Minibinder variants against a Rhizoctonia solani lectin domain

The starting design is an 89-residue minibinder that rests two helices and their connecting loop on a mostly loop-built surface of its target, a ricin B lectin domain-containing protein from Rhizoctonia solani. All structures and effects on binding here are computed and have not been measured.

Target sequence: MSSGLPDGIYMIICRDDDGQEMAVHIETPSAVGEPVRLAPMGQFRPSPIRIDNHGGDSYQLTPADGPRMPGMPCLAAKREALPPMILLLPTGTGQGDMTEWALDQSGPETYTIHGTPQSGRGDLCWTARGDRIQLEGQMGKPTQQWRIVPLIRD

Starting design: SITMKDVVKEYGPEKVEALKEEAKEMDEEKVRKFLLSFLRTLVKFNYDWDPYEKDVKFFLEAMTVYLAQKNGDKELMEALDKLLEQKKQ

This is the structural model for those sequences.
Amino acid sequence: MSSGLPDGIYMIICRDDDGQEMAVHIETPSAVGEPVRLAPMGQFRPSPIRIDNHGGDSYQLTPADGPRMPGMPCLAAKREALPPMILLLPTGTGQGDMTEWALDQSGPETYTIHGTPQSGRGDLCWTARGDRIQLEGQMGKPTQQWRIVPLIRD
Amino acid sequence: SITMKDVVKEYGPEKVEALKEEAKEMDEEKVRKFLLSFLRTLVKFNYDWDPYEKDVKFFLEAMTVYLAQKNGDKELMEALDKLLEQKKQ
Repeated sequence: MSSGLPDGIYMIICRDDDGQEMAVHIETPSAVGEPVRLAPMGQFRPSPIRIDNHGGDSYQLTPADGPRMPGMPCLAAKREALPPMILLLPTGTGQGDMTEWALDQSGPETYTIHGTPQSGRGDLCWTARGDRIQLEGQMGKPTQQWRIVPLIRD
Repeated sequence: SITMKDVVKEYGPEKVEALKEEAKEMDEEKVRKFLLSFLRTLVKFNYDWDPYEKDVKFFLEAMTVYLAQKNGDKELMEALDKLLEQKKQ
């Protein structure tokens, strides 16, 4: 089921277990290899995330702020980690990292973000856990419902 | 350790001069932090260097050598040295 999300720059927001709105916050570009953080809405400006369709229902997400640099890392996961979590990882490594995501729209600007069918891990969804994003089986929780909101320039 | 001569030999002087001009518009501290974390991540996770796009390899090598030489940045050069030693094919 296609999300139909246009290529663009977005804020990515989810509620944590306490109902606090949390947004993706990346101190880019210096965070390569580290977990992608979540920060409370209202205390920090959400980081702009570039989302590009890579064919079909497969999307790549990259930090959009700061100078453009070749090889800008993407929001990704190491398949073998326990539990897998979202990190900033280089692309094109040949190691089979999860570097592309499927988006299932569940409401206005609201999505489940999960592994692509091609990855074999379509069962794993982005799940807000404290200031981190973990991959967990889909359980219908608010922590797995992500608002993907176009960035509005002033 | 590779030098700017090595980079020029591999990629050509025109591409290197273009990079140096682009570097004038960059926030050096942000670029340094990016290079350091990227190079260390490639080593940490033992990523294969060979499949990388030529432009990415150029940027990592050339920009690292440029900034390290310009600023006397031994830590940054060491990160590149570790990657290249680990990934010789």

The binder's helix 3 lies across the target's Pro29, Val32, Met69, Pro73 and Pro90, and helix 4 covers Met69, Pro70 and Gly71. The loop between them hydrogen bonds to the target's Lys78, Thr91, Gln95 and Asp97. Below, substituted residues are the binder's, and the residues they touch are the target's. Each variant is built on and compared with the reference, the best design up to that point.

Variant 1. Phenylalanine 34 goes to isoleucine and tyrosine 52 to glycine. In helix 3, Phe34 packs on Pro29, Val32, Met69 and Pro73; in the loop, Tyr52 touches Thr93 and hydrogen bonds to the Thr91 backbone. The predicted interaction is greatly weakened, and the starting design remains the reference. The variant cannot be placed reliably on the target. Lost packing or a looser loop could be responsible, but the two substitutions cannot be separated.

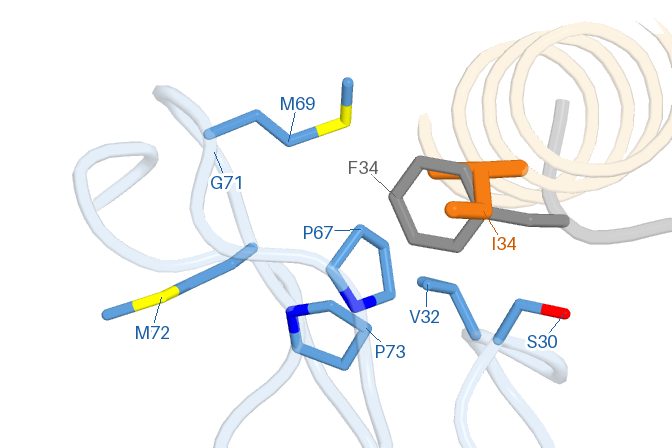
Phenylalanine 34 to isoleucine, with the old side chain gray, the new one orange, and target residues including Val32, Met69 and Pro73 blue. These views use one predicted model apiece and draw its polar contacts as dashes; some don't hold up in repeat predictions, and the text doesn't count them.

Variant 2. Phenylalanine 45, which lies against Lys78 from helix 3, becomes lysine. This binder should bind less avidly than the reference in the model, and it is dropped. Lys45 only grazes Gly33, and the binder's Thr41 loses Gly33 and Pro90. A ring can cover the hydrocarbon stem of the target's lysine, which a second positive side chain probably does poorly.

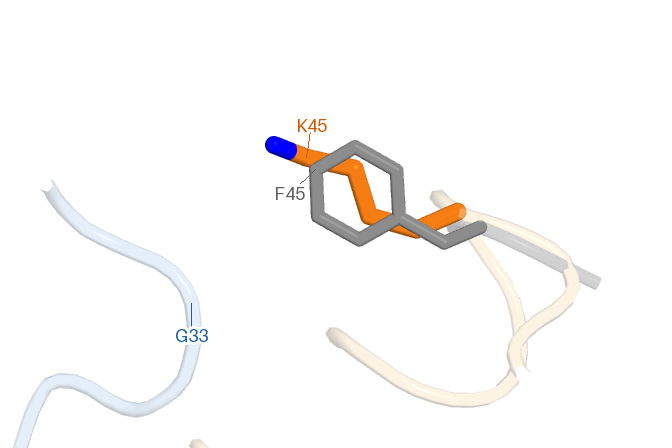
Phenylalanine 45 to lysine near the target's Gly33, with the old binder laid onto the new pose.

Variant 3. Asparagine 46 and tyrosine 47, both in the loop, each become histidine. The Asn46 backbone hydrogen bonds to Gln95, while Tyr47 hydrogen bonds to Lys78 and Asp97 and packs on Pro90, Thr93, Gln95 and Asp97. Per the model, the pair probably impairs recognition, so neither is kept. No dependable pose emerges. Histidine may be too short to replace the tyrosine's bonds, though either substitution could contribute.

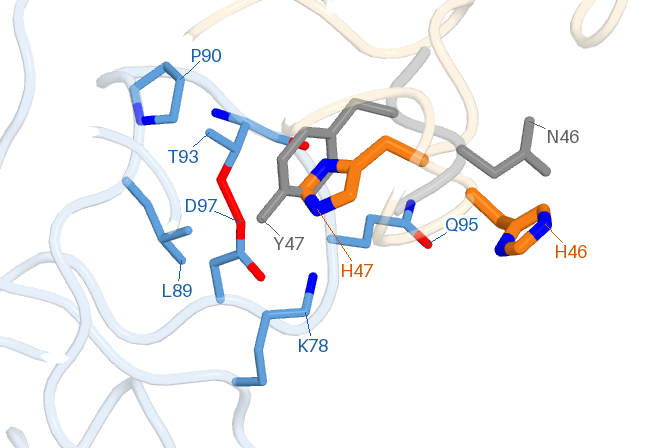
Asparagine 46 and tyrosine 47 to histidine, with target residues including Lys78, Gln95 and Asp97.

Variant 4. Lysine 44, in helix 3 and only brushing Gly33, becomes glutamate. The model says this likely diminishes binding sharply, and the lysine stays. The variant's position on the target is uncertain. So slight a contact does not explain the loss, but the target's next residue is Glu34, which may repel the new negative charge.

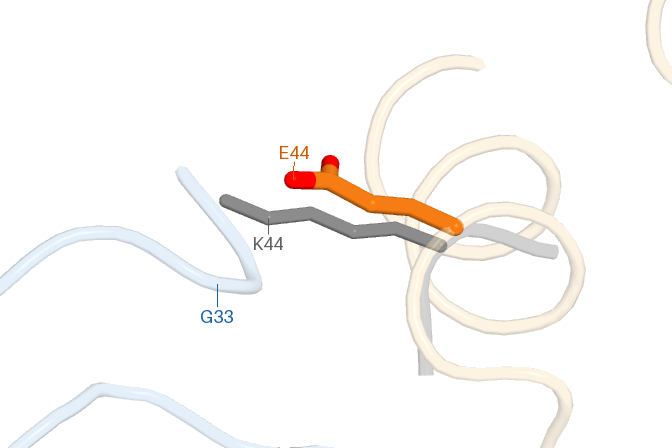
Lysine 44 to glutamate beside the target's Gly33.

Variant 5. Lysine 33, a helix 3 residue without a consistent target contact, becomes leucine. If tested, this variant is expected to come out about level with the reference, which stays unchanged. Leu33 packs on Pro29 and the binder's Phe38 gains Pro73, but Phe38 and the binder's Val56 both leave Gly71. The gains and losses may simply cancel.

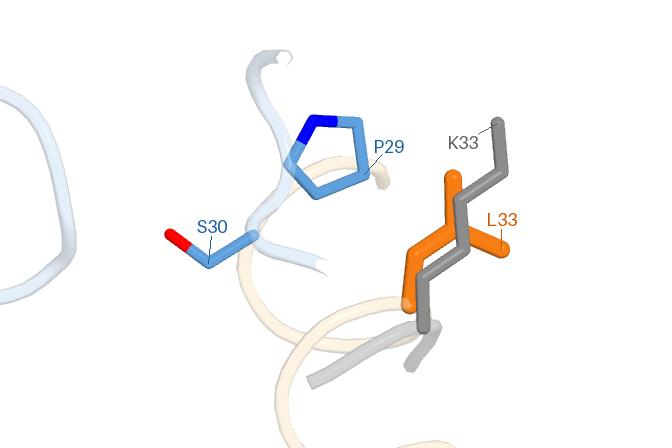
Lysine 33 to leucine, with the target's Pro29 and Ser30.

Variant 6. Phenylalanine 45, the residue against Lys78, becomes asparagine. The modeled interaction is weakened, and the substitution is discarded. There is no trustworthy pose to inspect. With both lysine and a small neutral amide faring worse, the likely common cause is the loss of the ring's broad nonpolar face.

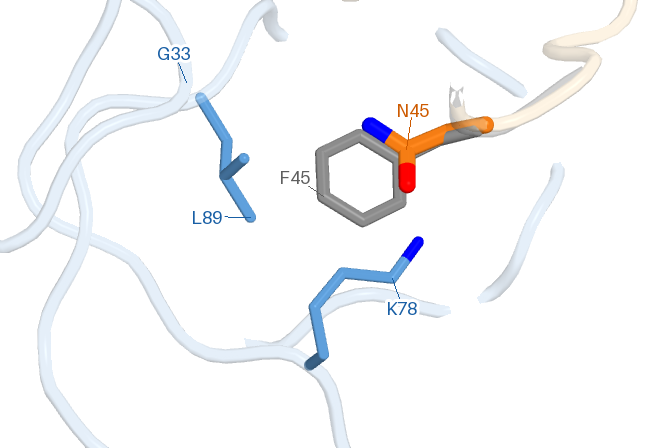
Phenylalanine 45 to asparagine, with the variant laid onto the earlier design's pose by the target's Gly33, Lys78 and Leu89.

Variant 7. Phenylalanine 34 goes to asparagine and tyrosine 52 to alanine. The former sits among Pro29, Val32, Met69 and Pro73, the latter against Thr91 and Thr93. This binder is predicted to bind far less avidly than the reference and is set aside. The model settles on no clear placement. Removing both rings may leave too little packing in this design, but neither change can be blamed alone.

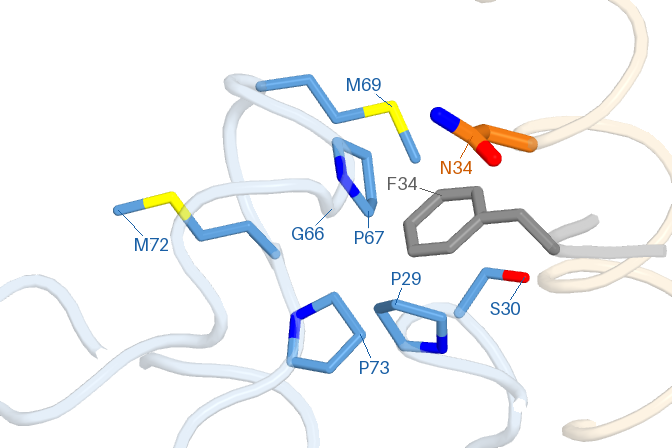
Phenylalanine 34 to asparagine, with target residues including Pro29, Met69 and Pro73.

Variant 8. Serine 37, in helix 3 and touching only Val32, becomes methionine. Per the model, this probably enhances recognition greatly, and the variant becomes the reference. Met37 spans Pro29, Ser30 and Val32, so a long, flexible nonpolar chain apparently covers surface that serine cannot reach. Elsewhere in the binder, Lys44 gains a hydrogen bond to the Gly33 backbone and Phe38 reaches Met69, while Asn46 loses its bond to Gln95.

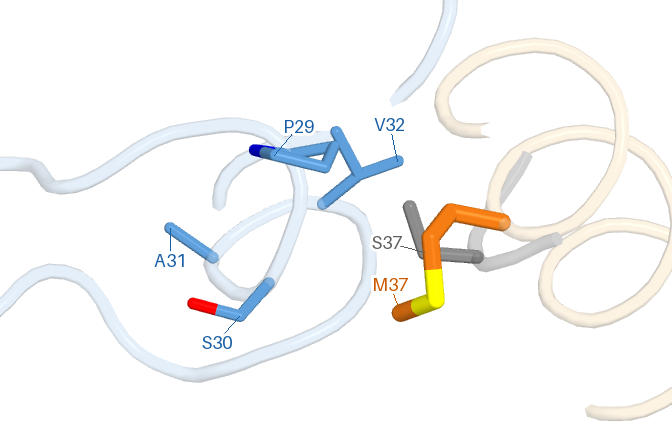
Serine 37 to methionine, with the target's Pro29, Ser30, Ala31 and Val32.

Variant 9. Tyrosine 47, hydrogen bonded to Lys78 and Asp97 and packed on Thr93 and Gln95, becomes tryptophan. According to the model, this likely diminishes binding severely, so tyrosine is retained. Trp47 lies instead on Gly33, Leu89 and Pro90, without either hydrogen bond. Tyrosine's hydroxyl can both donate and accept a bond, and extra aromatic surface seems a poor exchange for it between two charged partners.

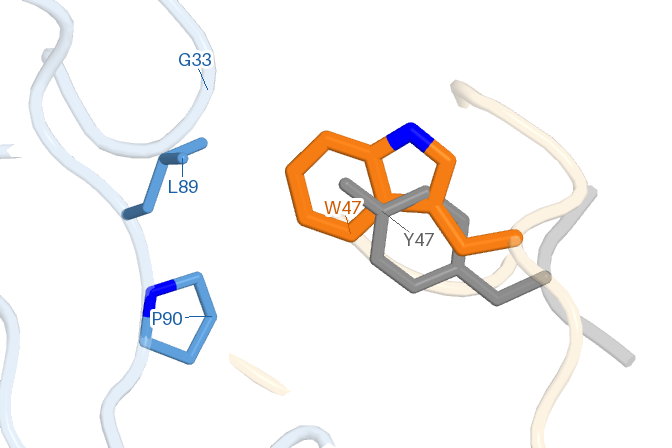
Tyrosine 47 to tryptophan by the target's Gly33, Leu89 and Pro90, with the old binder laid onto the new pose.

Variant 10. Lysine 44 becomes glutamate, this time in the design carrying Met37, where the lysine hydrogen bonds to the Gly33 backbone and forms a salt bridge with Glu34. In a test, the variant is expected to fall behind the reference, and it is not adopted. Glu44 holds no lasting target contact. Both results at this position suggest that the target's acidic loop prefers a positive partner.

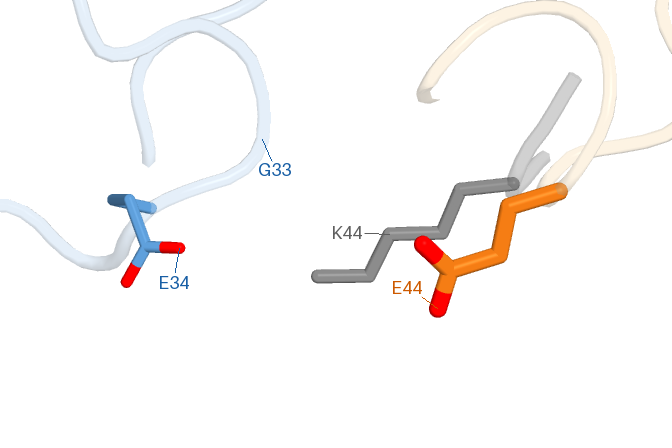
Lysine 44 to glutamate, with the target's Gly33 and Glu34.

Variant 11. Glutamate 53 goes to glutamine and phenylalanine 59 to arginine. In the loop, Glu53 packs on Gly92 and shares a backbone hydrogen bond with it; in helix 4, Phe59 covers Met69 and Pro70. The computed interaction is much weakened, and both are dropped. The pose is unresolved. A charge on that nonpolar patch is a plausible cause, although the pairing leaves this open.

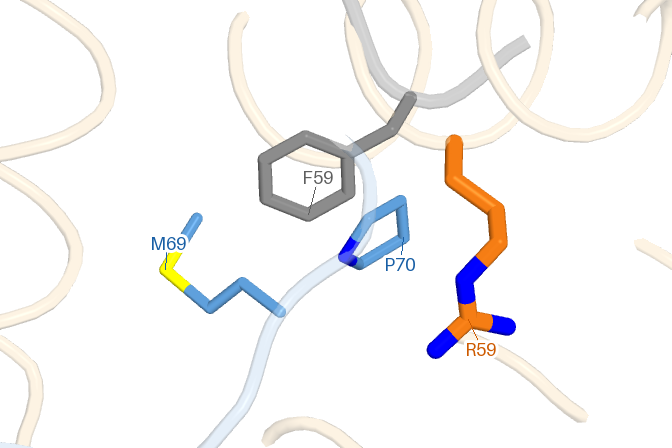
Phenylalanine 59 to arginine, with the target's Met69 and Pro70.

Variant 12. Phenylalanine 38, packed from helix 3 on Met69, Gly71 and Pro90, becomes leucine. By the model's estimate this binder should bind more avidly, and it takes over as the reference. Leu38 touches Val32 and Pro90. The binder's Met37 gains Ala31 and its Thr41 gains Val32, while its Phe34 loses Pro29 and Val32. A smaller nonpolar side chain may let the helix seat more comfortably.

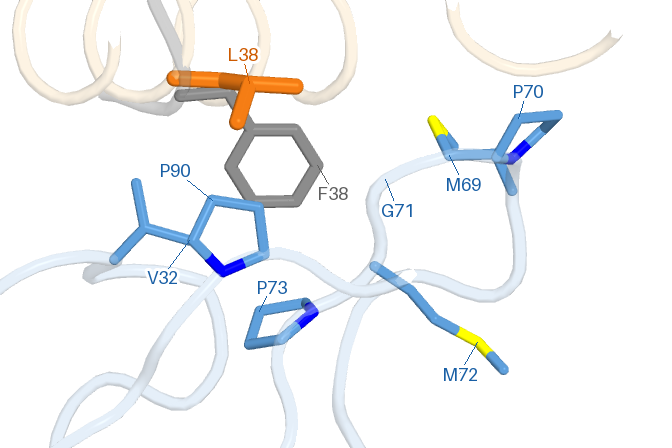
Phenylalanine 38 to leucine, with target residues including Val32, Met69, Gly71 and Pro90.

Variant 13. Glutamate 53 goes to serine and phenylalanine 59 to tyrosine, changing the residues that meet Gly92 and the Met69–Pro70 patch, respectively. Per the model, the pair probably impairs recognition badly, and the reference stands. Ser53 keeps only a faint touch on Gly92, without the backbone bond, while Tyr59 still covers Met69 and Pro70. The lost bond or a hydroxyl near nonpolar surface could be costly; this variant cannot distinguish them.

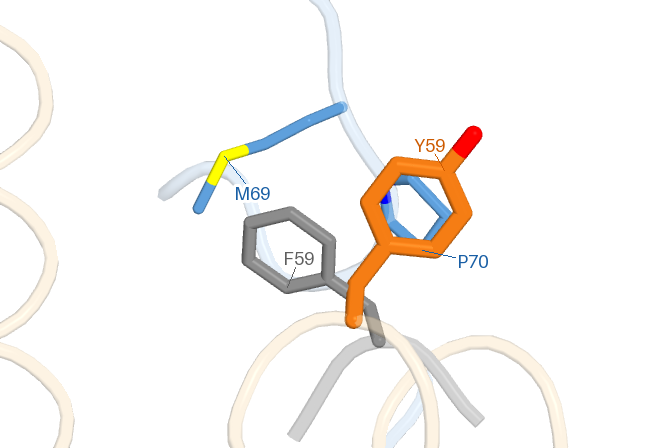
Phenylalanine 59 to tyrosine, with the target's Met69 and Pro70.

Variant 14. Proline 51, a loop residue resting on Gly94, becomes lysine. The model says this likely enhances binding, making it the new reference. Lys51 rests on the same glycine, so its own contact does not explain the gain. In helix 3, the binder's Lys30 now touches Pro67 and hydrogen bonds to the Asp65 backbone. Removing proline's rigidity may let the binder adjust its seating.

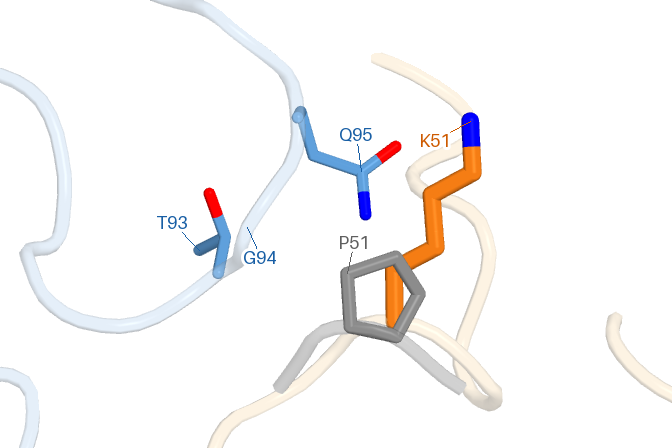
Proline 51 to lysine, with the target's Thr93, Gly94 and Gln95.

Variant 15. Phenylalanine 34 goes to leucine and tyrosine 52 to alanine. Phe34 here touches Thr28, Pro29, Val32, Gly66, Pro67 and Pro73, and Tyr52 packs on Thr93. If tested, the variant is expected to come out ahead, and both substitutions enter the reference. Leu34 sits on Pro67, Met69 and Pro73, and the binder's Leu35 gains Met69. Ala52 still touches Thr93 and adds a backbone hydrogen bond to it, perhaps because the loop can approach more closely. Credit belongs to the pair. Ala52 also appears in variant 7, so its partner substitution or the intervening changes probably matter.

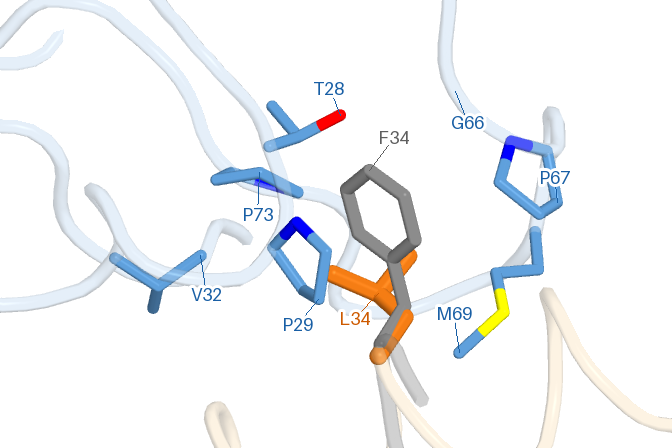
Phenylalanine 34 to leucine, with target residues including Pro29, Pro67, Met69 and Pro73.

Variant 16. Glutamate 53, with its packing and backbone bond to Gly92, becomes serine on its own. The predicted interaction is essentially preserved, and the reference keeps glutamate. Ser53 loses the packing but retains the bond, suggesting that the main chain does the work here. This points toward Tyr59 as the liability in variant 13, although the surrounding design has since changed.

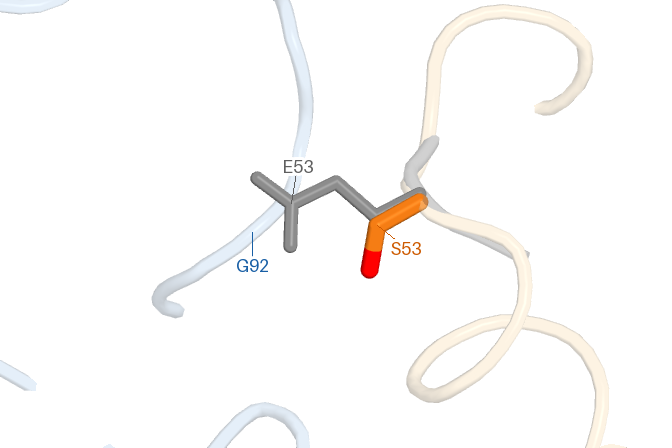
Glutamate 53 to serine beside the target's Gly92.

Variant 17. Leucine 34, on Pro67, Met69 and Pro73, becomes glutamine. This binder is predicted to bind about as avidly as the reference, and leucine stays. Gln34 keeps the same packing and adds a hydrogen bond to the Pro67 backbone. That bond may just repay the cost of taking an amide out of water.

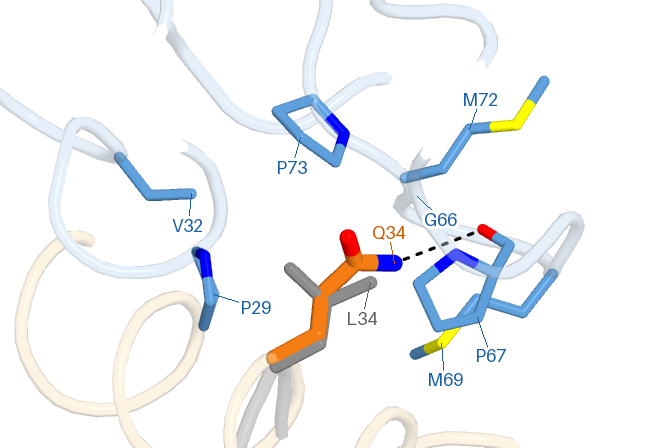
Leucine 34 to glutamine, with target residues including Pro67, Met69 and Pro73.

The best design overall is variant 15, which carries Leu34, Met37, Leu38, Lys51 and Ala52. Its interface is modeled with confidence, and it is predicted to bind far better than the starting design.

Final design: SITMKDVVKEYGPEKVEALKEEAKEMDEEKVRKLLLMLLRTLVKFNYDWDKAEKDVKFFLEAMTVYLAQKNGDKELMEALDKLLEQKKQ

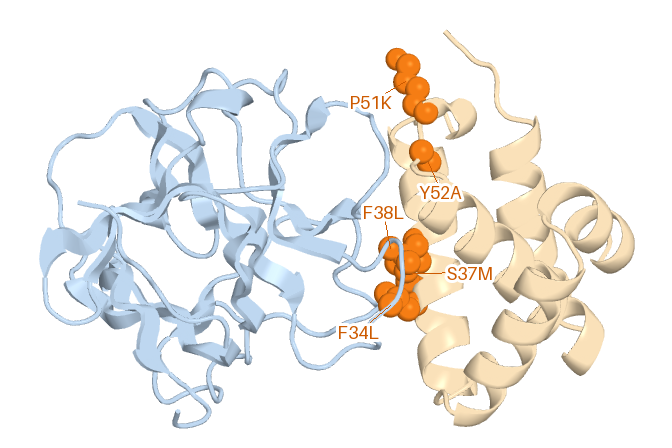
The whole final complex, with the target pale blue, the binder pale orange, and side chains that differ from the start as orange spheres.

Against this target, the predictions favor flexible nonpolar side chains along helix 3: methionine at binder position 37 over the target's Pro29, Ser30 and Val32, and leucine at 38 by Pro90. Position 34 accepts leucine or glutamine against Pro67, Met69 and Pro73. The predictions also favor keeping the binder's Lys44 opposite Glu34, Phe45 against Lys78, Tyr47 bonded to Lys78 and Asp97, and probably Phe59 over Met69 and Pro70. In the loop, lysine is preferred to proline at 51, and positions 52 and 53 appear to serve mainly through backbone bonds to the target's Thr93 and Gly92, for which small side chains can suffice.

The predictions argue against a negative charge at 44, lysine or asparagine at 45, and tryptophan at 47. Histidine at 46 and 47, isoleucine or asparagine at 34, glycine at 52, and arginine or tyrosine at 59 are also suspect, though each appears only alongside another substitution.